Mutating an antibody Fv against an FmdB family regulatory protein

The surface covered by the starting antibody combined a cysteine-containing loop, rich in exposed backbone groups, with a neighbouring strand bearing aromatic and basic side chains. It belonged to an FmdB family regulatory protein from Pseudomonadota, and the sequence used may be a single domain of that protein.

Target sequence: MTQFLHNFVCFDCQISFKRPATSNSATGSAHLPESELAHNCPNCGHKMAFMGRNFATPSKADNSAWLAAKCLWEAGFRYSGSGYHSDPRLPRTKQEAAAFVEQNPKHAQRIGQPSNWSKYA

Starting Fv: VH: EVQLQQSGAELVRPGALVKLSCKASGFSLSKKRTHWVKQRPEQGLELIGWIVPKYDRIIYDPKFQDKASITADTSSNTAYLQLSSLTSEDTAVYYCARTGDLSLAYWGQGTTLTVSS VL: DIKMTQSPSSMSASLGESVTITCKASRDIYNLLSWYQQKPWKSPKTLIYYADNLADGVPSRFSGSGSGQDYSLTISSLESDDTATYYCLQADSDLFTFGSGTKLELK

Computed backbone of the complex, before any changes:
């Protein structure tokens, strides 16, 4: 009974926890673009965003890092797997994130469906 | 400072109806899960249900679905628990609590309800 | 519904000792477990969240551990102020479930 756990976040509450992303535990994947399973925020009940296995949760007080993560997630970036060696690392500040999205339309980690957090319920 | 201030103790007769209140300060109830928790004398804690006013989302434990009604008034930043058809089994302390950090991090002081024939 | 089996139901211990309280969930709850301390006539206070994270202002002699279905609260270097009832809570389902509680008395 071994399952890979992935990071899910609530951008409104700036919290994260690890949950399964697939119902089939025998074939856990670090390269998932989206979760097969839905999880709700225990704080506010908003549907949680699937970030991927490699997401490093910012501290709750680091608003710039959380806004950066939200911007990247909305653009379709997932912390699943790794980029190509030539791909730049995903930014950790709000100021860097918007330009990064424009400059990296074909990034190897840009594997998820673009979304809008305010409508993602 | 986050606070939940609950209404005062109630002494009521069987069959009556009571409405308990939980006023929030230091945050808005609108986008937060406010929980109601029951604790009978010398007993453990039981979840009754919770509400998120902005999303009109109210969830009850099935055990309380015909007993409890949870509402909120965002203009007064107050959540309510209404209990109907009261019996001695409803004699308890009732807490409101708000989540934080994947736990029930903020608690009201509790309201004692005594149902006495 | 997720059942939480908490043990023991009560215990006595001496100042300076360590005690361990356990909770077992009826299924995997993916570390969505918290621990609470409740003193008589007081509301519960969070000690531990997400299985092993210490809540703000809680002494480090409180610690949580576990995963899957099995979780523990350890209180080391017991003080008289630790006389209380302790509860676990799962937050993996929309309907949170408390353990039945453990009453701890200091000799």
């Amino acid at each position: 009974m071994t399952q890979f756990l992935h990071n899910f976040v609530c951008f409104d509450c700036q919290i994260s926890f690890k949950r399964p992303a697939t119902s089939n535990s025998a074939t856990g994947s670090a390269h998932l673009p989206e979760s097969e399973l839905a999880h709700n925020c225990p704080n506010c009940g908003h549907k949680m965003a699937f970030m991927g296995r490699n997401f490093a949760t910012p501290s709750k007080a680091d608003n710039s890092a959380w806004l950066a993560a939200k911007c990247l997630w909305e653009a379709g970036f997932r912390y699943s797997g790794s980029g190509y060696h030539s791909d730049p690392r995903l930014p950790r500040t709000k100021q860097e994130a918007a330009a990064f999205v424009e400059q990296n339309p074909k990034h190897a980690q840009r594997i998820g469906q673009p979304s809008n957090w305010s409508k993602y319920a | 400072e986050v606070q939940l201030q609950q209404s005062g103790a109630e002494l009521v007769r069987p069959g009556a109806l009571v409405k308990l209140s939980c006023k929030a300060s230091g945050f808005s109830l609108s986008k937060k899960r406010t929980h109601w928790v029951k604790q009978r004398p010398e007993q453990g804690l039981e979840l009754i249900g919770w509400i998120v006013p902005k999303y009109d989302r109210i969830i009850y434990d099935p055990k309380f679905q015909d007993k409890a009604s949870i509402t909120a008034d965002t203009s007064s930043n107050t959540a309510y628990l209404q209990l109907s058809s009261l019996t001695s089994e409803d004699t308890a302390v009732y807490y409101c609590a708000r989540t934080g950090d994947l736990s029930l991090a903020y608690w009201g002081q509790g309201t004692t309800l005594t149902v006495s024939s | 519904d997720i059942k939480m089996t908490q043990s023991p139901s009560s215990m006595s211990a001496s100042l300076g000792e360590s005690v361990t309280i356990t909770c077992k969930a009826s299924r995997d709850i993916y570390n969505l477990l918290s621990w609470y301390q409740q003193k008589p006539w007081k509301s519960p206070k969070t000690l531990i969240y997400y299985a092993d994270n210490l809540a703000d202002g809680v002494p480090s002699r409180f610690s949580g551990s576990g995963s899957g279905q099995d979780y523990s609260l350890t209180i080391s270097s017991l003080e008289s102020d630790d006389t209380a009832t302790y509860y676990c809570l799962q937050a993996d389902s929309d309907l949170f479930t408390f353990g039945s509680g453990t009453k701890l008395e200091l000799k």

All structures and binding outcomes here were computed, and no affinity was measured. Numbering runs sequentially along each chain and follows no antibody convention. Binder residues are marked VH or VL, and unmarked residues belong to the target.

In the starting model, VH Arg33 and VH Thr99 hydrogen-bonded to the backbone of the loop around Pro42 and Asn43. VH Leu102, VL Leu32 and VL Tyr50 gathered around Phe17 on the strand, while VH Asp101 and VL Asp92 formed salt bridges with Lys60 and Arg19, respectively. Each variant was made from the baseline, the best design up to that point, and compared with it.

Variant 1. VH Val52Ile was predicted to be deleterious. The valine, in CDR-H2, had only grazed Cys44, and the isoleucine variant could not be placed reliably on the target. An extra methylene may be unwelcome beside this polar stretch of backbone, although so slight an original contact explains little.

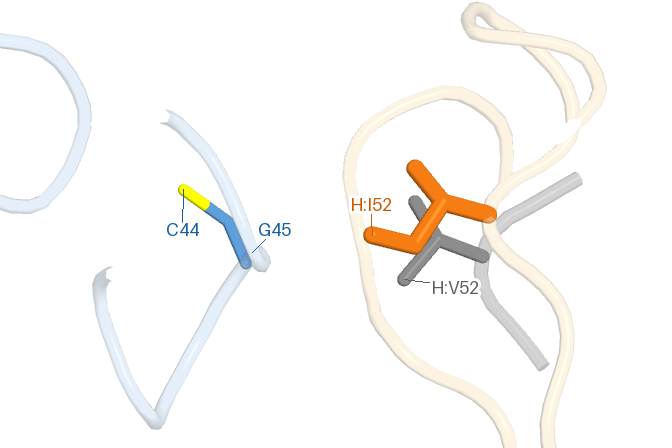
VH Val52Ile near Cys44 and Gly45, with the old side chain in gray, the new one in orange and target residues in blue. These views use one predicted model apiece and draw its polar contacts as dashes; the description keeps to bonds found in a majority of the models.

Variant 2. With VL Leu32Ala and VL Tyr50Val together, predicted affinity fell. Both original side chains had rested against Phe17, and the tyrosine had also hydrogen-bonded to the Lys18 backbone. No dependable model of the complex emerged. Shortening both probably stripped cover from the phenyl ring, but their separate effects could not be told apart.

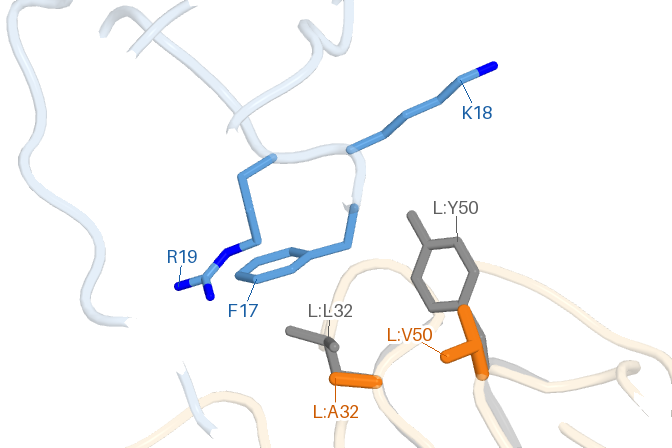
VL Leu32Ala and VL Tyr50Val beside Phe17, Lys18 and Arg19, with the variant laid onto the earlier pose.

Variant 3. The pair VH Leu102Val and VL Phe96Trp was predicted to be deleterious. The CDR-H3 leucine had spanned Ile15, Phe17 and Pro42, and the CDR-L3 phenylalanine had also met Pro42. The variant's placement was uncertain. Valine may have lacked the reach, or tryptophan may have crowded the proline.

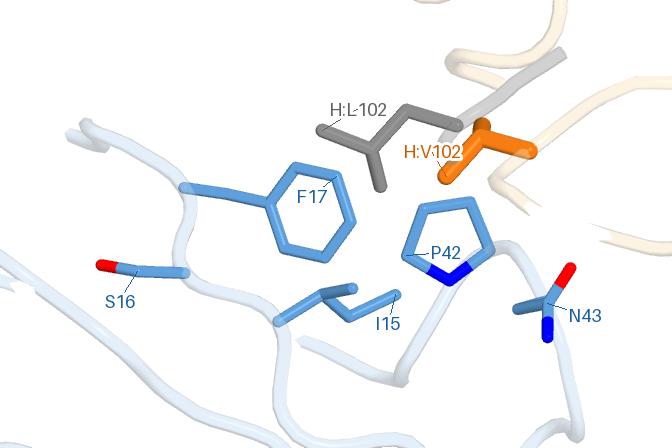
VH Leu102Val among Ile15, Phe17, Pro42 and Asn43.

Variant 4. VL Asp94Pro lowered predicted affinity. The aspartate had made only marginal contact with Asn40, and the proline variant gave no trustworthy pose. That contact hardly accounts for the result, though proline removes a polar group and restricts the backbone, which could have reshaped CDR-L3.

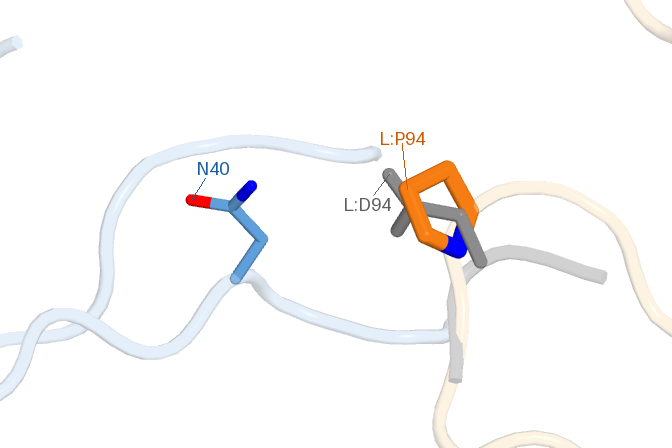
VL Asp94Pro next to Asn40.

Variant 5. VH Lys32Leu with VH Arg57Lys was predicted to be beneficial. In CDR-H1, the lysine had merely brushed Cys13 and Asn43, whereas the leucine settled against Asn43. In CDR-H2, the arginine's hydrogen bond to the Gly45 backbone gave way to faint contacts with Asn40 and Gly45, and VH Leu102 lost touch with Ile15. Better packing at VH position 32 may have outweighed these losses, but neither mutation was tested alone. Both entered the baseline.

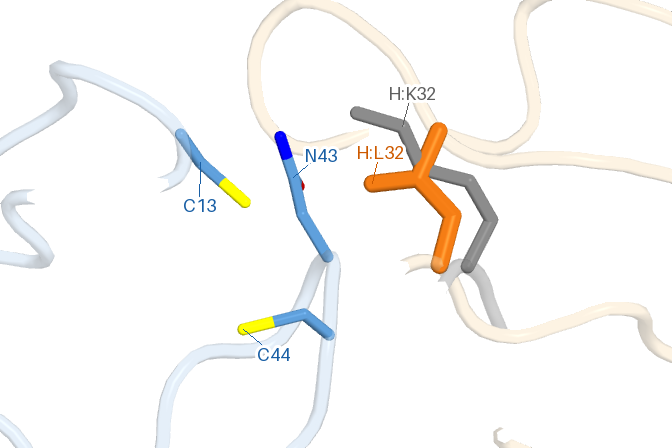
VH Lys32Leu beside Cys13, Asn43 and Cys44.

Variant 6. Predicted affinity fell with VH Thr99Asn. The threonine, in CDR-H3, had lain against Asn43 and hydrogen-bonded to both its backbone and its side chain. With asparagine there, the binding mode was unresolved. Exchanging a hydroxyl for a longer amide may have upset those bonds in this particular baseline.

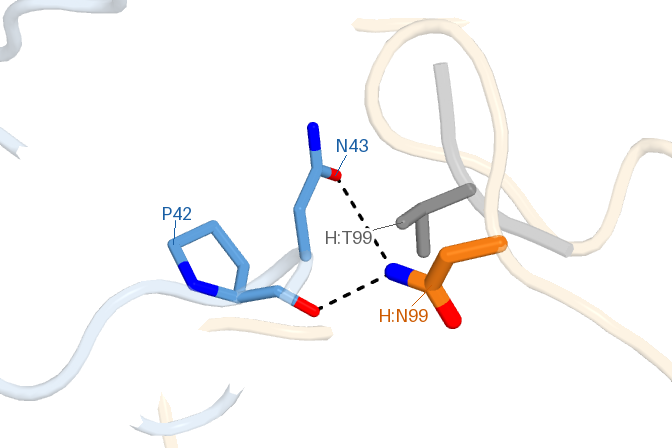
VH Thr99Asn near Pro42 and Asn43.

Variant 7. VH Val52Tyr combined with VH Leu102Ile was predicted to be strongly deleterious. The valine had sat at the edge of Cys44 and the leucine against Pro42, and no reliable complex was obtained after the change. A ring at VH position 52 may have been too bulky, though the altered branching at VH position 102 could also have contributed.

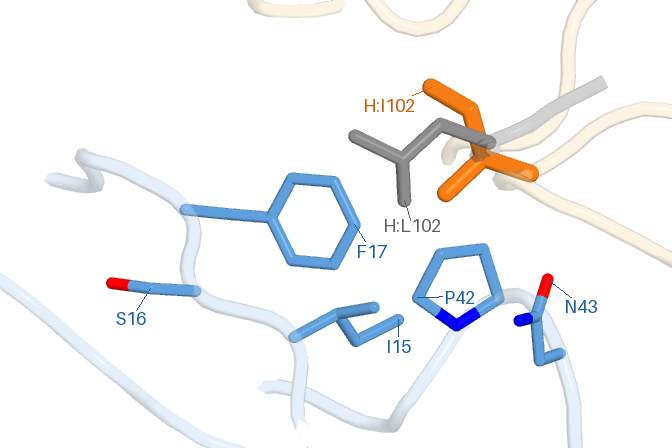
VH Leu102Ile among Ile15, Phe17, Pro42 and Asn43.

Variant 8. On introducing VH Val52Trp and VL Tyr30Ile, predicted affinity fell sharply. The CDR-L1 tyrosine had lain across Arg19 and Pro20, both good partners for an aromatic face. The variant could not be docked with confidence. Losing that ring could have mattered, as could putting a still larger side chain beside Cys44.

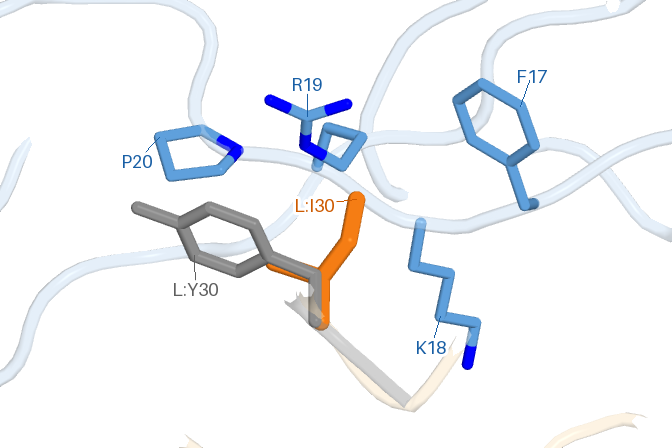
VL Tyr30Ile by Phe17, Lys18, Arg19 and Pro20, with the variant laid onto the earlier pose.

Variant 9. VH Arg33Asp was predicted to be strongly deleterious. The arginine had run along Pro42, Asn43 and Cys44, hydrogen-bonding to the backbone of Cys41 and Pro42, while its own main chain bonded to that of Asn43. No credible pose remained. Aspartate is short and cannot donate hydrogen bonds to carbonyl oxygens, so it presumably could not hold the loop in the same way.

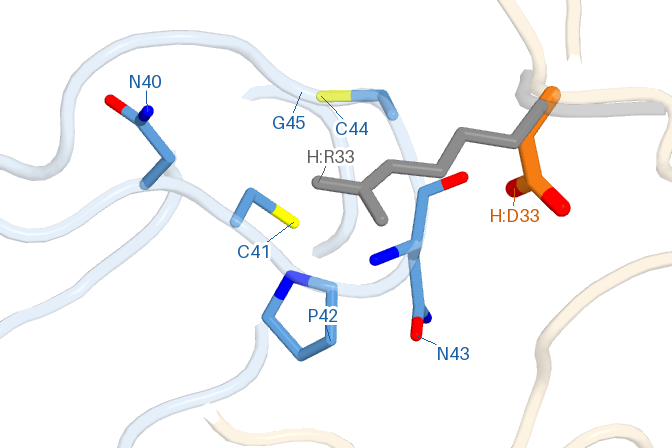
VH Arg33Asp against the loop from Asn40 to Gly45, with the variant laid onto the earlier pose.

Variant 10. With VH Val52Thr, predicted affinity rose sharply. Threonine is nearly the shape of valine, but its hydroxyl turned a glancing contact into a hydrogen bond with the Cys44 backbone. More of CDR-H2 then engaged: VH Trp50 met Gly45, VH Tyr55 met Cys44, and VH Lys54 formed a salt bridge with Asp12. An unfavourable approach of VL Arg27 to Arg19 disappeared, as did the hydrogen bonds from VH Thr99 to the Asn43 side chain and from VL Tyr50 to Lys18. A small polar residue apparently seated the loop in a way the larger ones could not. This variant became the baseline.

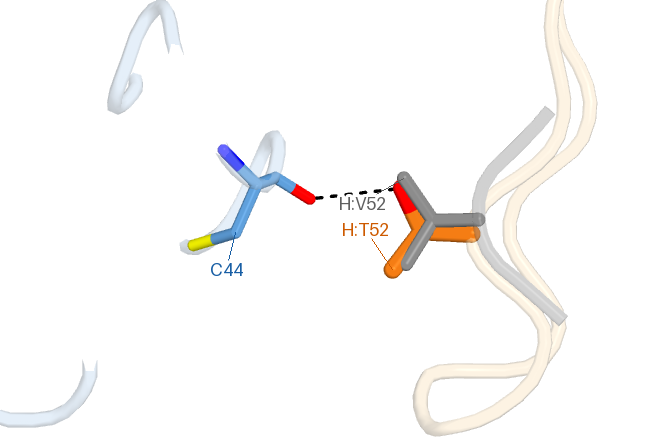
VH Val52Thr next to Cys44.

Variant 11. VH Thr99Asn together with VH Leu102Asn was predicted to be deleterious. VH Asn99 stayed against Asn43, but its hydrogen bond went to the backbone of Pro42 instead of that of Asn43. VH Asn102 kept the leucine's Phe17 contact and main-chain bond to Asn43, yet no longer reached Pro42. A polar amide between two nonpolar rings was a plausible cause, although it was not isolated.

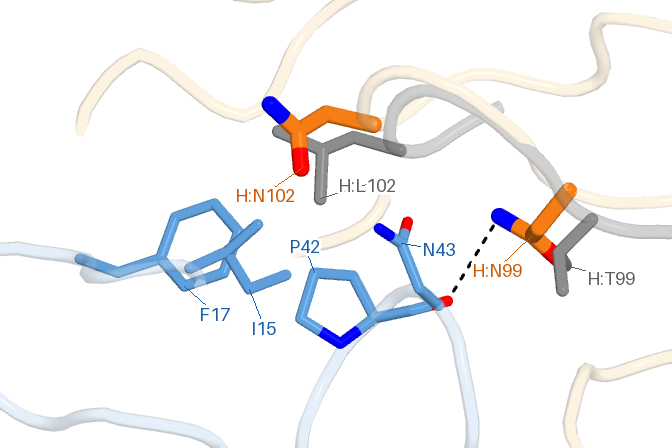
VH Thr99Asn and VH Leu102Asn with Ile15, Phe17, Pro42 and Asn43.

Variant 12. VH Thr99Asn together with VH Ala105Glu was predicted to be beneficial. VH Asn99 again bonded to the Pro42 backbone and lay against Asn43. Neither alanine nor glutamate at VH position 105 touched the target consistently, but VH Asp101 gained a hydrogen bond to Asn43 and recovered its salt bridge with Lys60. CDR-H3 may have shifted into a better arrangement. The asparagine had not been tried alone on this baseline, so the credit stayed with the pair, and both were carried forward.

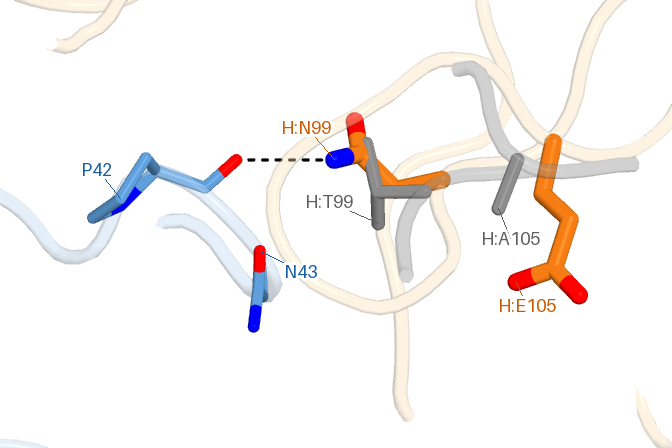
VH Thr99Asn and VH Ala105Glu, shown with Pro42 and Asn43.

Variant 13. Predicted affinity fell with VH Tyr55Gln. The tyrosine had hydrogen-bonded to Asp12 while its ring covered Cys44 and His46. Glutamine stayed against His46 and bonded to its backbone, but gave up Asp12 and Cys44, and the neighbouring salt bridge from VH Lys54 to Asp12 also broke. The rigid ring and its hydroxyl seem to have held this edge of the interface together.

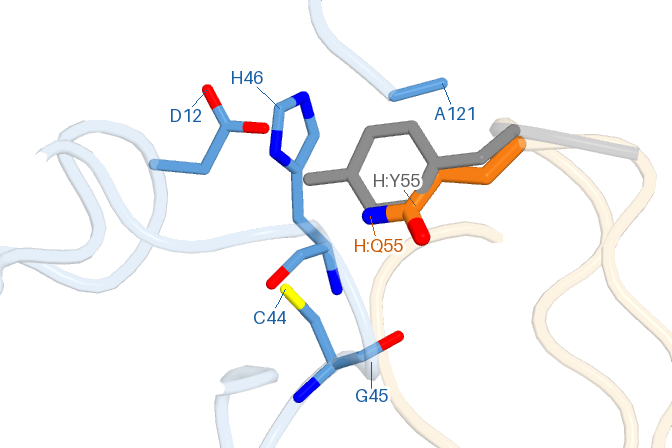
VH Tyr55Gln among Asp12, Cys44, Gly45 and His46.

Variant 14. VL Leu32Val was predicted to be deleterious. Leucine had bridged Phe17 and Pro42, whereas valine reached only the proline. VL Phe96 also came away from Pro42, and a new main-chain hydrogen bond from VH Gly100 to Asn43 did not appear to compensate. As the alanine in variant 2 had hinted, this position probably needed leucine's length.

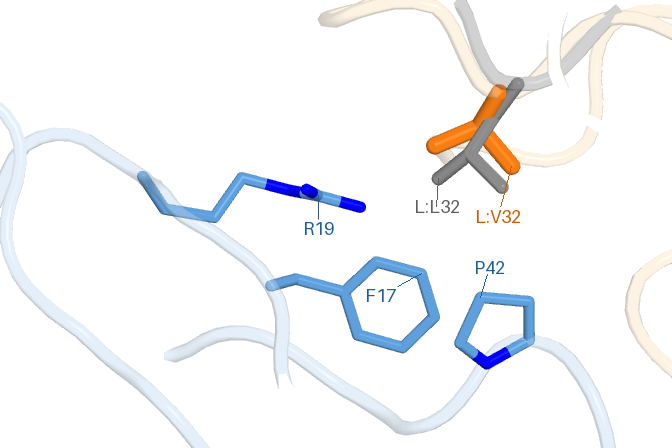
VL Leu32Val near Phe17, Arg19 and Pro42.

Variant 15. Combining VH Leu32Ile with VL Tyr30Phe lowered predicted affinity. The leucine had by now contacted both Asn43 and Cys44, but isoleucine retained only Asn43. Phenylalanine preserved the tyrosine's contacts with Arg19 and Pro20 and lost the one with Leu5. Each mutation thus gave up some packing, and this variant alone could not show which mattered.

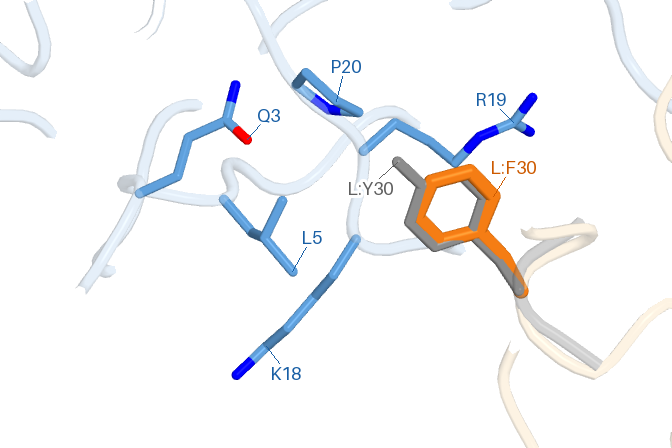
VL Tyr30Phe with Leu5, Arg19 and Pro20.

Variant 16. VL Tyr30Phe on its own was predicted to be neutral. The ring again lay on Arg19 and Pro20 without reaching Leu5, so the hydroxyl and the Leu5 contact looked dispensable. By inference, the loss in variant 15 came mainly from VH Leu32Ile, perhaps because its branching kept it from Cys44. The baseline retained the tyrosine.

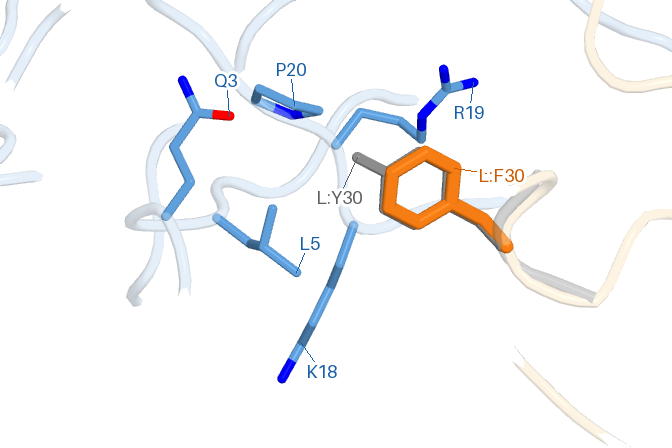
VL Tyr30Phe with Gln3, Leu5, Lys18, Arg19 and Pro20.

Variant 17. With VH Arg33Thr and VL Tyr30Glu, predicted affinity fell steeply. These mutations removed the arginine that gripped the Cys41 to Cys44 backbone and the ring that covered Leu5, Arg19 and Pro20, leaving no pose that could be trusted. Glutamate might in principle have paired with Arg19, but there was no sign of a rescue. Variant 9 suggested that losing the arginine could suffice, though the glutamate's share remained unknown.

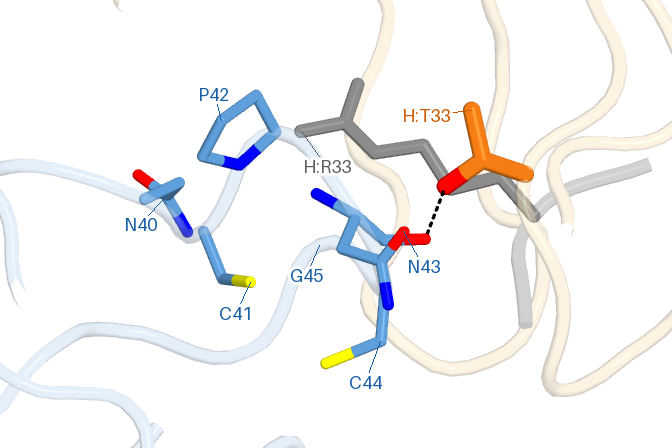
VH Arg33Thr against the loop from Asn40 to Gly45.

The best design overall was variant 12, carrying VH Lys32Leu, VH Val52Thr, VH Arg57Lys, VH Thr99Asn and VH Ala105Glu, with VL unchanged. Its predicted affinity was far above that of the starting Fv, and its interface was modelled with confidence.

Final Fv: VH: EVQLQQSGAELVRPGALVKLSCKASGFSLSKLRTHWVKQRPEQGLELIGWITPKYDKIIYDPKFQDKASITADTSSNTAYLQLSSLTSEDTAVYYCARNGDLSLEYWGQGTTLTVSS VL: DIKMTQSPSSMSASLGESVTITCKASRDIYNLLSWYQQKPWKSPKTLIYYADNLADGVPSRFSGSGSGQDYSLTISSLESDDTATYYCLQADSDLFTFGSGTKLELK

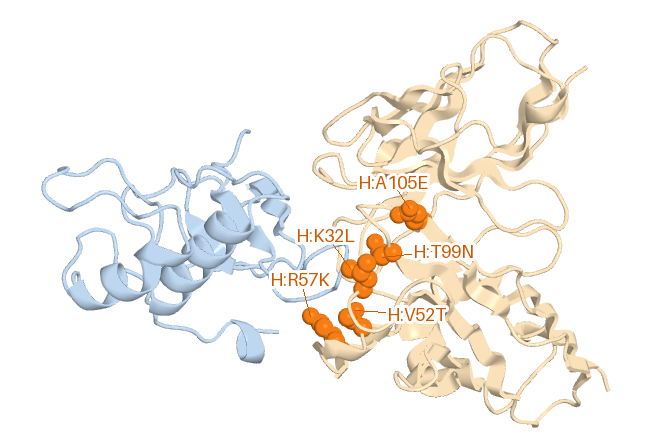
The final complex, with the target in pale blue, the binder in pale orange and side chains that differ from the start as orange spheres.

Above all, the predictions favoured a binder that satisfied the exposed backbone from Cys41 to Gly45. That called for a long hydrogen-bond donor at VH position 33, supplied by arginine, and a small hydroxyl-bearing residue at VH position 52, supplied by threonine. VH Asn99 and VH Lys57 also bonded to this backbone in the final model, although each arrived as part of a pair and the asparagine's value depended on context.

Around those bonds, the models preferred leucine at VH position 32 against Asn43 and Cys44, and leucines at VH position 102 and VL position 32 bridging Phe17 and Pro42, with VL Phe96 also on the proline. They favoured an aromatic ring at VL position 30, either tyrosine or phenylalanine, and tyrosine at VH position 55 between Asp12 and His46. Complementary charges lined the rim, with VH Lys54 facing Asp12, VH Asp101 facing Lys60 and VL Asp92 facing Arg19, though none was mutated directly. The predictions argued against added bulk at VH position 52, short or acidic residues at VH position 33, proline at VL position 94, and shortening, rebranching or adding polarity to the interface leucines.